A phenylalanine at the end of a helix was the most distinctive residue of the site, with side chains from both the first and second helices of the starting binder gathered around its ring. It belonged to the target, a phage gp6-like head-tail connector protein from Listeria, and the binder was a 92-residue helical minibinder. Every structure and binding outcome described here was predicted by computation rather than measured.

Target sequence: MSVDIEKFKSHIHFEEGMDDSLLEFYLLQATSYVKNGTGEENEQLILLVASVFYQFRVSEKELESALNALTPFFVAEVYNAESDDE

Starting binder sequence: SEKEVLVVFGAFGIVIKALIRAAEENEDDPEIKEEAEERATEAVRMLIDYIEENRNDPEVRRVVRRNRKSMIRFLEDLGISPEIIEEFKKVV

A model of the two together, with the target as the first chain:
């Protein structure tokens, strides 16, 4: 089991009474994103990515929209490799 | 690994884009719009800090070198302030 919600809550110092409905969403999206990008469910990386989503309170709609597009930096790397003379 | 570095940079890019989109969707509510824009600026500053903190990591340097132009264009297209973009340029 790569990452669970209780480890994520501990990582971000989640307190009782805070809205936890988006925590599972952030963790799920971060897990899928990391797996797609690295081929692995790296626990520390998943926690880092999920905490970034949480820290900035990215809305569910906007996060899904941004994730459905190619990540800007992956696309940029492929593009730069084709055009970079150096 | 470079894949891990790319994942981190991508996560910041996703957040920055999502926050700017949220500001655009809330043009009618200045408080919400301004908060989203401020959070987007904070996300760019955190990315800057990450790059600076890891400047001596060869994998980070390689990813930065390969993606410098595209990252700058991404921030410009989103309307990130010129001051913040100049700070970003200093670390990439």
């Amino acid at each position: 089991m790569s990452v669970d919600i209780e480890k994520f809550k501990s990582h971000i110092h989640f307190e009782e009474g805070m809205d936890d409905s988006l925590l599972e969403f952030y963790l799920l999206q971060a897990t899928s994103y990391v797996k797609n990008g690295t081929g692995e469910e790296n626990e520390q990386l998943i926690l880092l990515v999920a905490s970034v989503f949480y820290q900035f309170r990215v809305s569910e709609k906007e996060l899904e929209s941004a994730l459905n597009a190619l990540t800007p930096f992956f696309v940029a790397e492929v593009y730069n490799a084709e055009s970079d003379d150096e | 690994s470079e894949k891990e570095v790319l994942v981190v940079f991508g996560a910041f890019g996703i957040v920055i884009k999502a926050l700017i989109r949220a500001a655009e969707e809330n043009e009618d509510d200045p408080e919400i719009k301004e908060e989203a824009e401020e959070r987007a600026t904070e996300a760019v500053r955190m990315l800057i800090d990450y790059i600076e903190e890891n400047r001596n990591d060869p994998e980070v340097r390689r990813v930065v070198r390969r993606n410098r132009k595209s990252m700058i264009r991404f921030l410009e297209d989103l309307g990130i302030s010129p001051e913040i973009i100049e700070e970003f340029k200093k670390v990439v």

The binder's first helix initially ran along a largely nonpolar surface that included target Tyr33, Leu45, Val49, Val52 and the phenylalanine, Phe56. Its third helix reached target Phe73 and Ala76. Each step applied one or more swaps to the binder and was compared with the reference, the best design up to that point.

The first step, p.Gly13Leu, scored above the starting design and became the reference. The glycine in the first helix had made no steady contact, and the leucine only grazed target Leu70. Nearby, however, binder Ile14 gained packing against target Leu70, and binder Ala18 and Leu19 against target Val58. Leucine favors a helix more than glycine does, so it may have helped by steadying its neighbors.

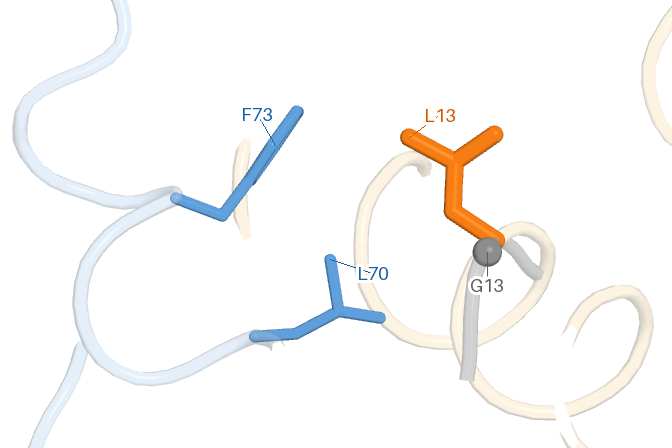
The p.Gly13Leu swap is shown near target Leu70 and Phe73, with the old residue in gray, the new one in orange and the target's residues in blue. These views use one predicted model apiece and draw its polar contacts as dashes; some don't hold up in repeat predictions, and the text doesn't count them.

With p.Lys3Thr, p.Leu19Phe and p.Glu42Thr, the modelled interaction got weaker, and the reference stood. Binder Thr3 still lay against target Thr38, and binder position 42 still brushed target Phe56. The new ring at position 19 met target Phe56 but lost the leucine's contact with target Val58, while binder Ile14 parted from target Ala66. No single swap could be blamed.

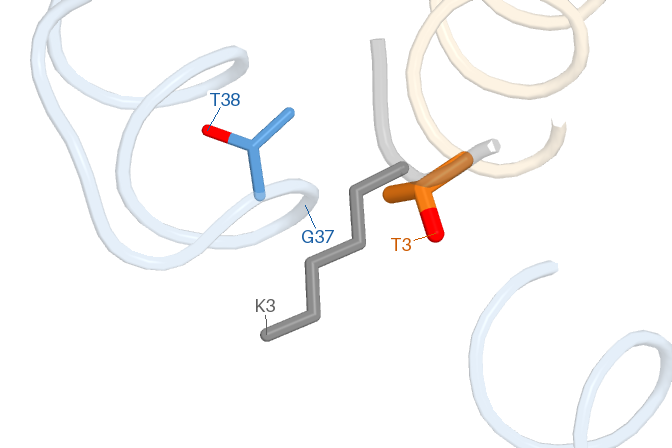
The p.Lys3Thr swap is shown beside target Gly37 and Thr38.

The combination of p.Glu2Gln, p.Lys3Gln, p.Leu6Ile and p.Phe74Met was superior by the score and was carried forward. Binder Gln2 reached target Ala81, and binder Gln3 traded target Thr38 for Val78 and a hydrogen bond to Glu82. Binder position 6 moved from target Phe73 to Phe74, Glu77 and Val78. In the third helix, binder Met74 lay against target Phe73 and Phe74, whereas the old ring had met target Leu70. Together the swaps appeared to improve coverage of the target's C-terminal region.

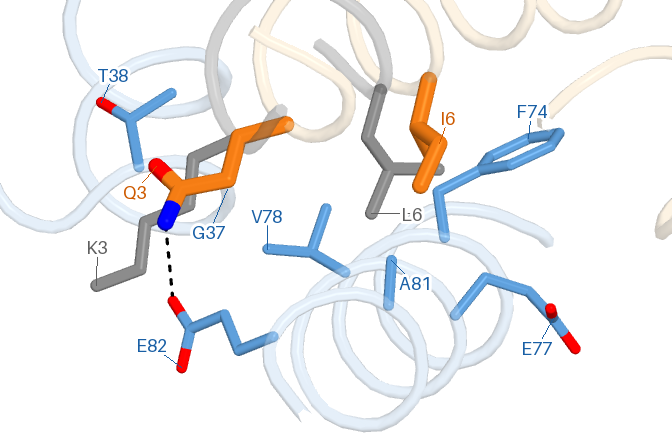
The p.Leu6Ile and p.Lys3Gln swaps are shown with target Thr38, Phe74, Glu77, Val78 and Glu82.

On its own, p.Val15Ala scored below the reference and was dropped. The valine, midway along the first helix, had nestled among target Val52, Phe53, Phe56 and Val58. Alanine only skimmed the target valines, which suggested that a methyl group was too small to fill this hydrophobic hollow.

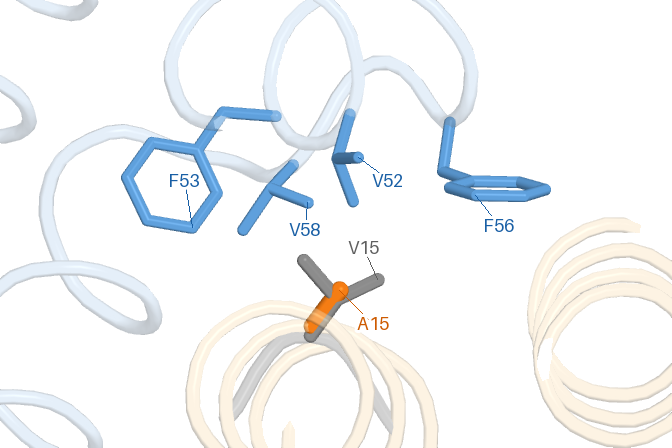
The p.Val15Ala swap is shown among target Val52, Phe53, Phe56 and Val58.

The next step joined p.Ala11Gly, p.Lys17Asp and p.Leu19Tyr, and the modelled interaction got much weaker. Binder Gly11 kept the backbone hydrogen bond to target Tyr33 but had no methyl group to rest on target Val49. Binder Asp17, shorter than lysine, retained target Leu70 but not Ala66. Although binder Tyr19 added a hydrogen bond to the backbone of target Phe56, binder Arg21 lost its salt bridge to target Glu62. Any of these changes could have contributed, and none was kept.

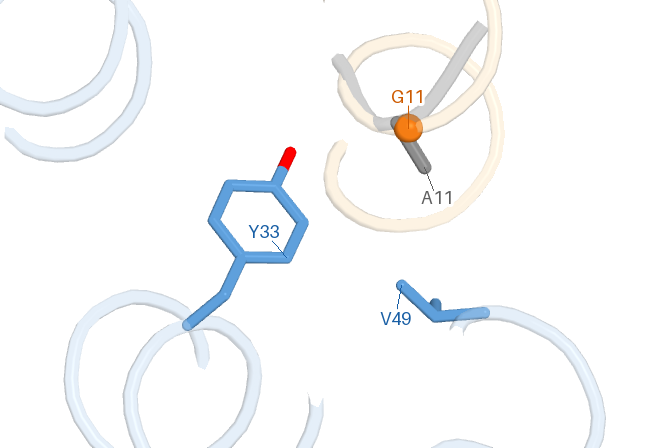
The p.Ala11Gly swap is shown with target Tyr33 and Val49.

The single swap p.Gly10Met was far inferior by the score and was discarded. Glycine had sat lightly against target Tyr33 and Phe74, whereas methionine pressed on target Leu70, Phe73 and Phe74. Binder Val7 gained contact with target Phe74, but binder Leu13 and Ile14 lost theirs. The long side chain probably intruded where the helix needed to approach closely, displacing its neighbors.

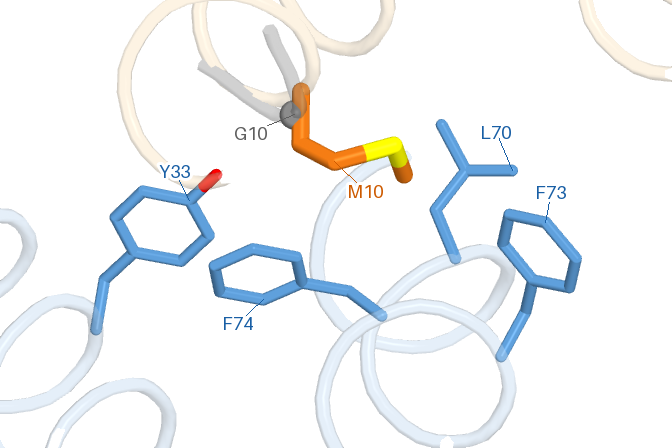
The p.Gly10Met swap is shown with target Tyr33, Leu70, Phe73 and Phe74.

In the second helix, p.Ala43Asn scored far below the reference and was not retained. Both side chains touched target Phe56, but contacts elsewhere disappeared, including the hydrogen bond from binder Glu4 to target Asn42 and the packing of binder Ala18 against target Val58. A larger, polar amide may have fitted poorly against the ring and shifted the binder.

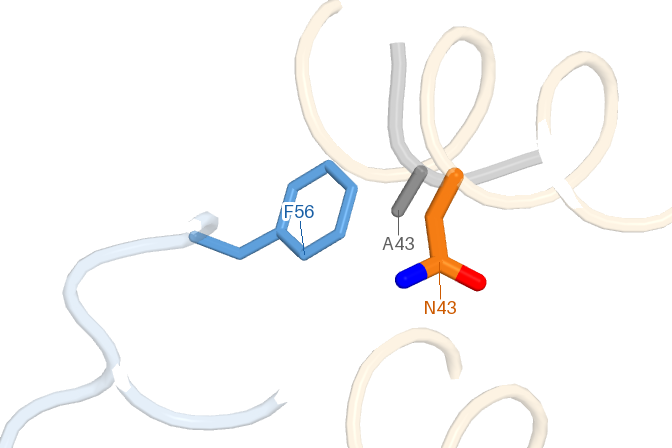
The p.Ala43Asn swap is shown next to target Phe56.

Together, p.Lys17Met, p.Leu19Lys and p.Arg66Ser weakened the modelled interaction, leaving the reference unchanged. Binder Met17 added target Ala69 to its contacts. Binder Lys19 gave up target Val58 while forming a salt bridge to target Glu62 and a hydrogen bond to the backbone of target Phe56. Binder Ser66 lost the arginine's light contact with the target, and packing thinned at the binder's N-terminus. The new polar bonds apparently did not offset the losses.

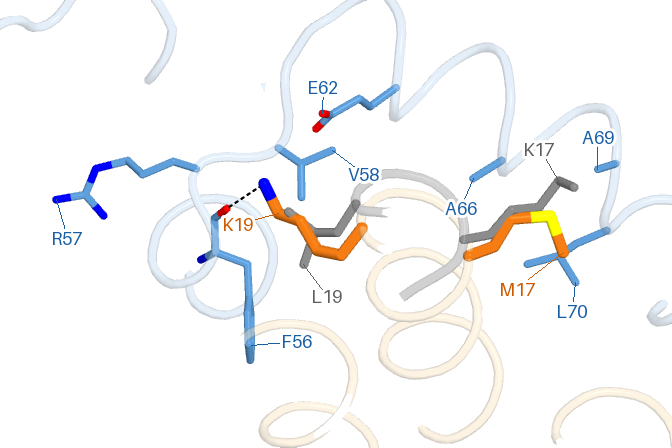
The p.Leu19Lys and p.Lys17Met swaps are shown with target Phe56, Val58, Glu62, Ala66, Ala69 and Leu70.

Tested alone, p.Arg66Leu was inferior by the score and was set aside. The third-helix arginine had grazed target Asn80 and Ala81, and leucine reached only the former. Binder Gln2, Gln3 and Ile6 lost contact with target Ala81, Val78 and Glu77, respectively. A positive charge may suit this acidic end of the target, though the faint direct contacts explained little.

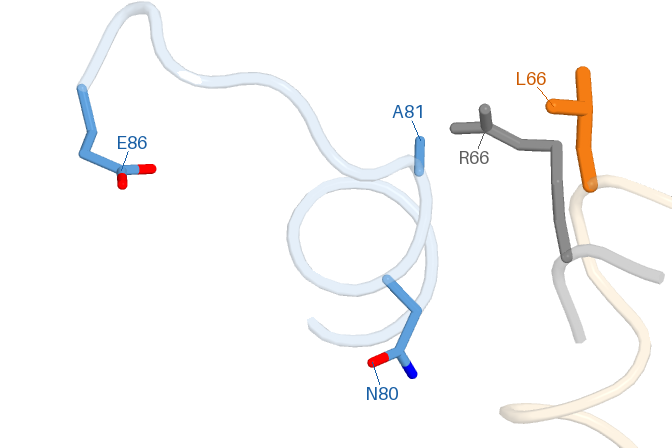
The p.Arg66Leu swap is shown near target Asn80, Ala81 and Glu86.

A design carrying p.Gln3His, p.Ile6Tyr, p.Ala18Phe and p.Arg66Lys scored far below the reference and went no further. Binder His3 added contact with target Thr38, binder Tyr6 hydrogen-bonded to target Glu77, and binder Phe18 spread onto target Arg57 and Ser59. Binder Lys66 remained peripheral. Meanwhile, binder Ile14 lost target Phe74 and binder Lys17 lost target Ala66, so the added bulk may have disturbed the seating of the first helix.

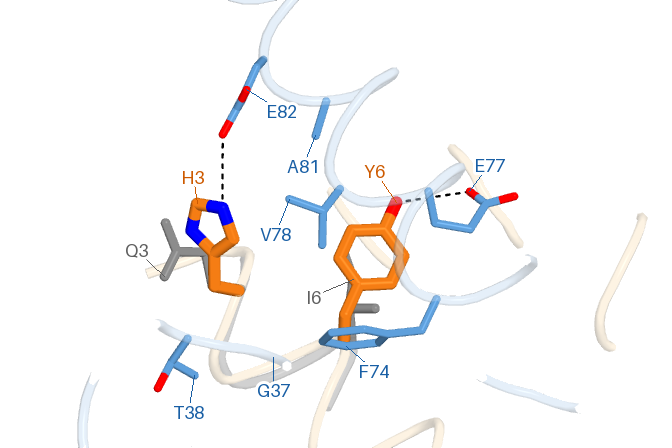
The p.Ile6Tyr and p.Gln3His swaps are shown with target Thr38, Phe74, Glu77, Val78 and Glu82.

After p.Ile14Trp, p.Ala22Asn and p.Glu25Tyr, the modelled interaction was much weaker, and the swaps were rejected. Binder Ile14 had sat among target Tyr33, Ala66, Leu67, Leu70 and Phe74. Tryptophan kept all but the last, while binder Lys17 came away from target Ala66 and Leu70, perhaps because the indole was too large. Binder Asn22 made no steady contact, and binder Tyr25 removed a like-charge pairing with target Glu62 without rescuing the design.

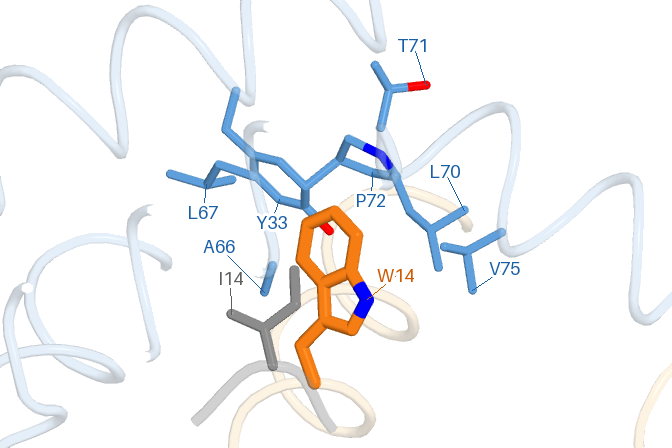
The p.Ile14Trp swap is shown among target Tyr33, Ala66, Leu67 and Leu70.

At the same position, p.Ile14Asp alone was far inferior by the score and was not adopted. Aspartate formed a hydrogen bond to target Tyr33 but surrendered all of the isoleucine's packing, and the backbone hydrogen bond from binder Val7 to that tyrosine gave way to one from binder Gly10. Placing a charge in this nonpolar pocket probably cost much more than a hydrogen bond could repay.

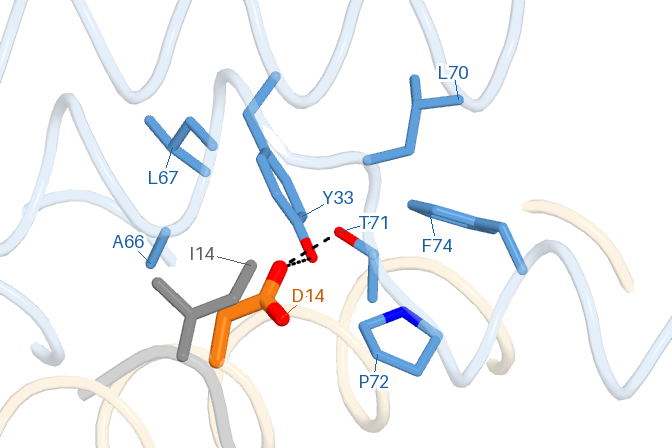
The p.Ile14Asp swap is shown with target Tyr33, Ala66, Leu67, Leu70 and Phe74.

The third-helix swap p.Met74Tyr scored below the reference, so methionine stayed. It had lain against target Phe73 and Phe74, whereas tyrosine found no steady partner, and binder Ile6 also lost target Phe74. A flexible, nonpolar chain plausibly adapted to these aromatic residues better than a rigid ring did.

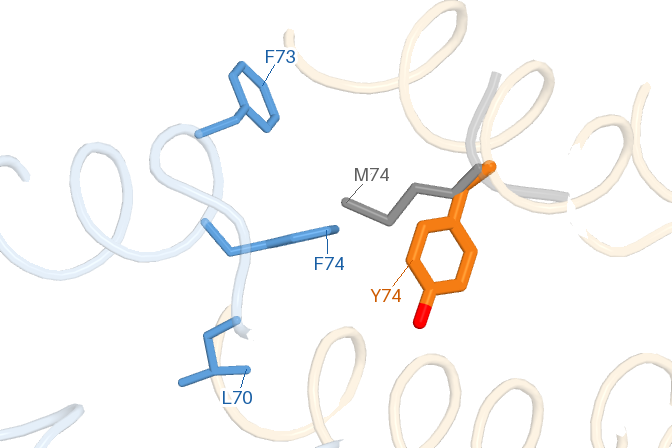
The p.Met74Tyr swap is shown near target Leu70, Phe73 and Phe74.

Combining p.Glu4Arg, p.Ala11Gly and p.Arg66Met made the modelled interaction much weaker, and the reference held. Binder Arg4 stayed against target Leu45 but lacked the glutamate's hydrogen bond to target Asn42, and binder Gly11 again lost target Val49. Binder Met66 only brushed target Glu77, Asn80 and Asp84. Glycine at position 11 had now appeared in two large declines, although neither isolated its effect.

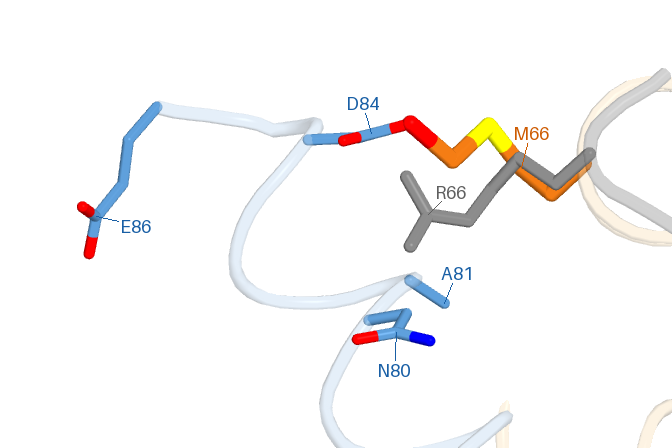
The p.Arg66Met swap is shown with target Asn80, Ala81, Asp84 and Glu86.

The step comprising p.Val7Tyr, p.Ile14Gln, p.Arg21Lys and p.Asn67Thr scored far below the reference and was abandoned. The binder could not be placed reliably, so its new contacts were unknown. Binder Val7 had fitted against target Tyr33, Gly37 and Leu45, and crowding there or polarity at binder position 14 were possible but unconfirmed causes.

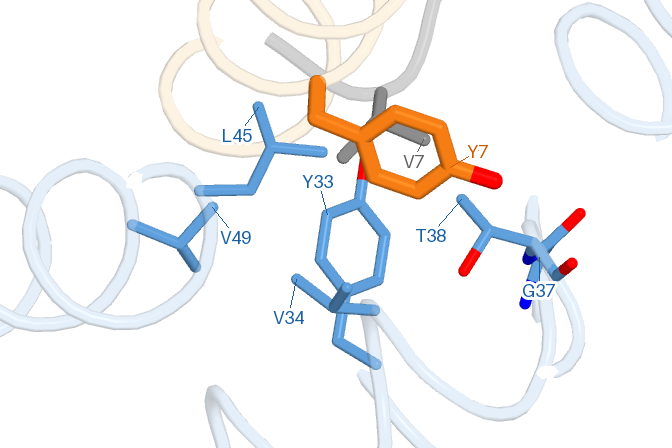
The p.Val7Tyr swap is shown with target Tyr33, Val34, Gly37, Thr38, Leu45 and Val49.

With p.Gln3Lys, p.Val8Ile and p.Glu42Asp, the modelled interaction got stronger, giving a new reference. Binder Lys3, a return to the starting residue, touched target Thr38 and Val78 but made no hydrogen bond to target Glu82. Binder Ile8 kept the valine's contact with target Leu48 and extended to Leu45, while binder Asp42 grazed target Phe56 as glutamate had. The extra nonpolar packing was a plausible cause, but the swaps were not tested separately.

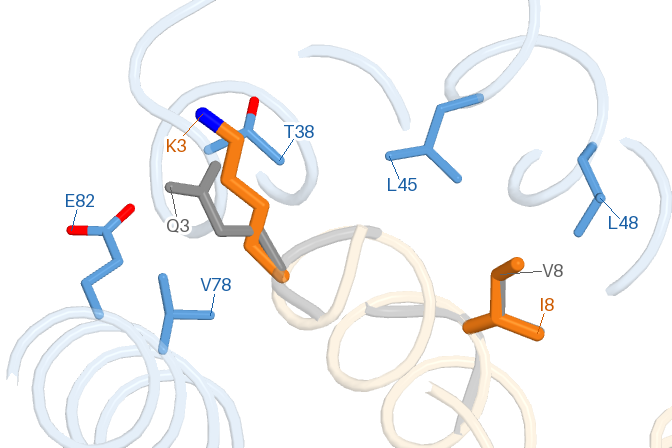
The p.Gln3Lys and p.Val8Ile swaps are shown with target Thr38, Leu45, Leu48, Val78 and Glu82.

The lone swap p.Asn67Leu was superior by the score and was kept. Asparagine had only skimmed target Glu77, whereas leucine settled against both that residue and target Phe73. Binder Arg66 also gained packing against target Ala81, and binder Ser70 against target Phe73. A hydrophobic side chain beside the aromatic ring seemed to draw the third helix further into the interface.

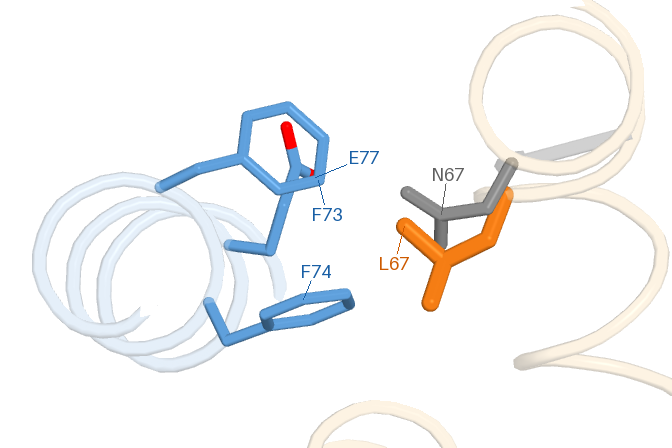
The p.Asn67Leu swap is shown beside target Phe73, Phe74 and Glu77.

This design was the best overall, scoring far above the start with a confidently predicted interface. It carried p.Glu2Gln, p.Leu6Ile, p.Val8Ile, p.Gly13Leu, p.Glu42Asp, p.Asn67Leu and p.Phe74Met.

Final binder sequence: SQKEVIVIFGAFLIVIKALIRAAEENEDDPEIKEEAEERATDAVRMLIDYIEENRNDPEVRRVVRRLRKSMIRMLEDLGISPEIIEEFKKVV

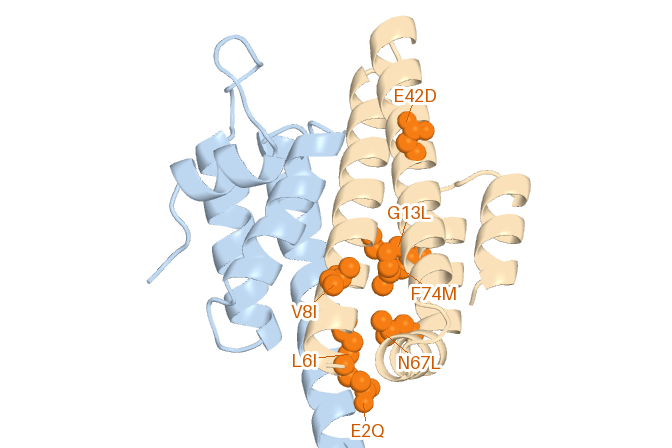
The whole final complex is shown with the target in pale blue, the binder in pale orange and the side chains that differ from the start as orange spheres.

Overall, the predictions favored a binder whose first helix laid closely fitting aliphatic side chains along the target. Single swaps supported binder Ile14 in the pocket around target Tyr33 and Leu70, binder Val15 among target Val52, Phe53, Phe56 and Val58, and leucine over glycine at binder position 13. Binder Ile6, Val7, Ile8, Ala11 and Leu19 extended this face, although they were varied only in combinations. Small residues were preferred at binder positions 10 and 43, facing target Tyr33 and Phe56, respectively. On the third helix, the predictions favored nonpolar binder Leu67 and Met74 against target Phe73, and arginine over leucine at position 66, where it finally formed a salt bridge with target Asp84. Polar links from binder Glu4 to target Asn42 and from binder Arg21 to target Glu62 bordered the hydrophobic core. The predictions argued against bulk at binder position 10, a charge at 14, a smaller side chain at 15, an amide at 43 and tyrosine at 74, and they generally did not reward new contacts that came at the expense of the central packing.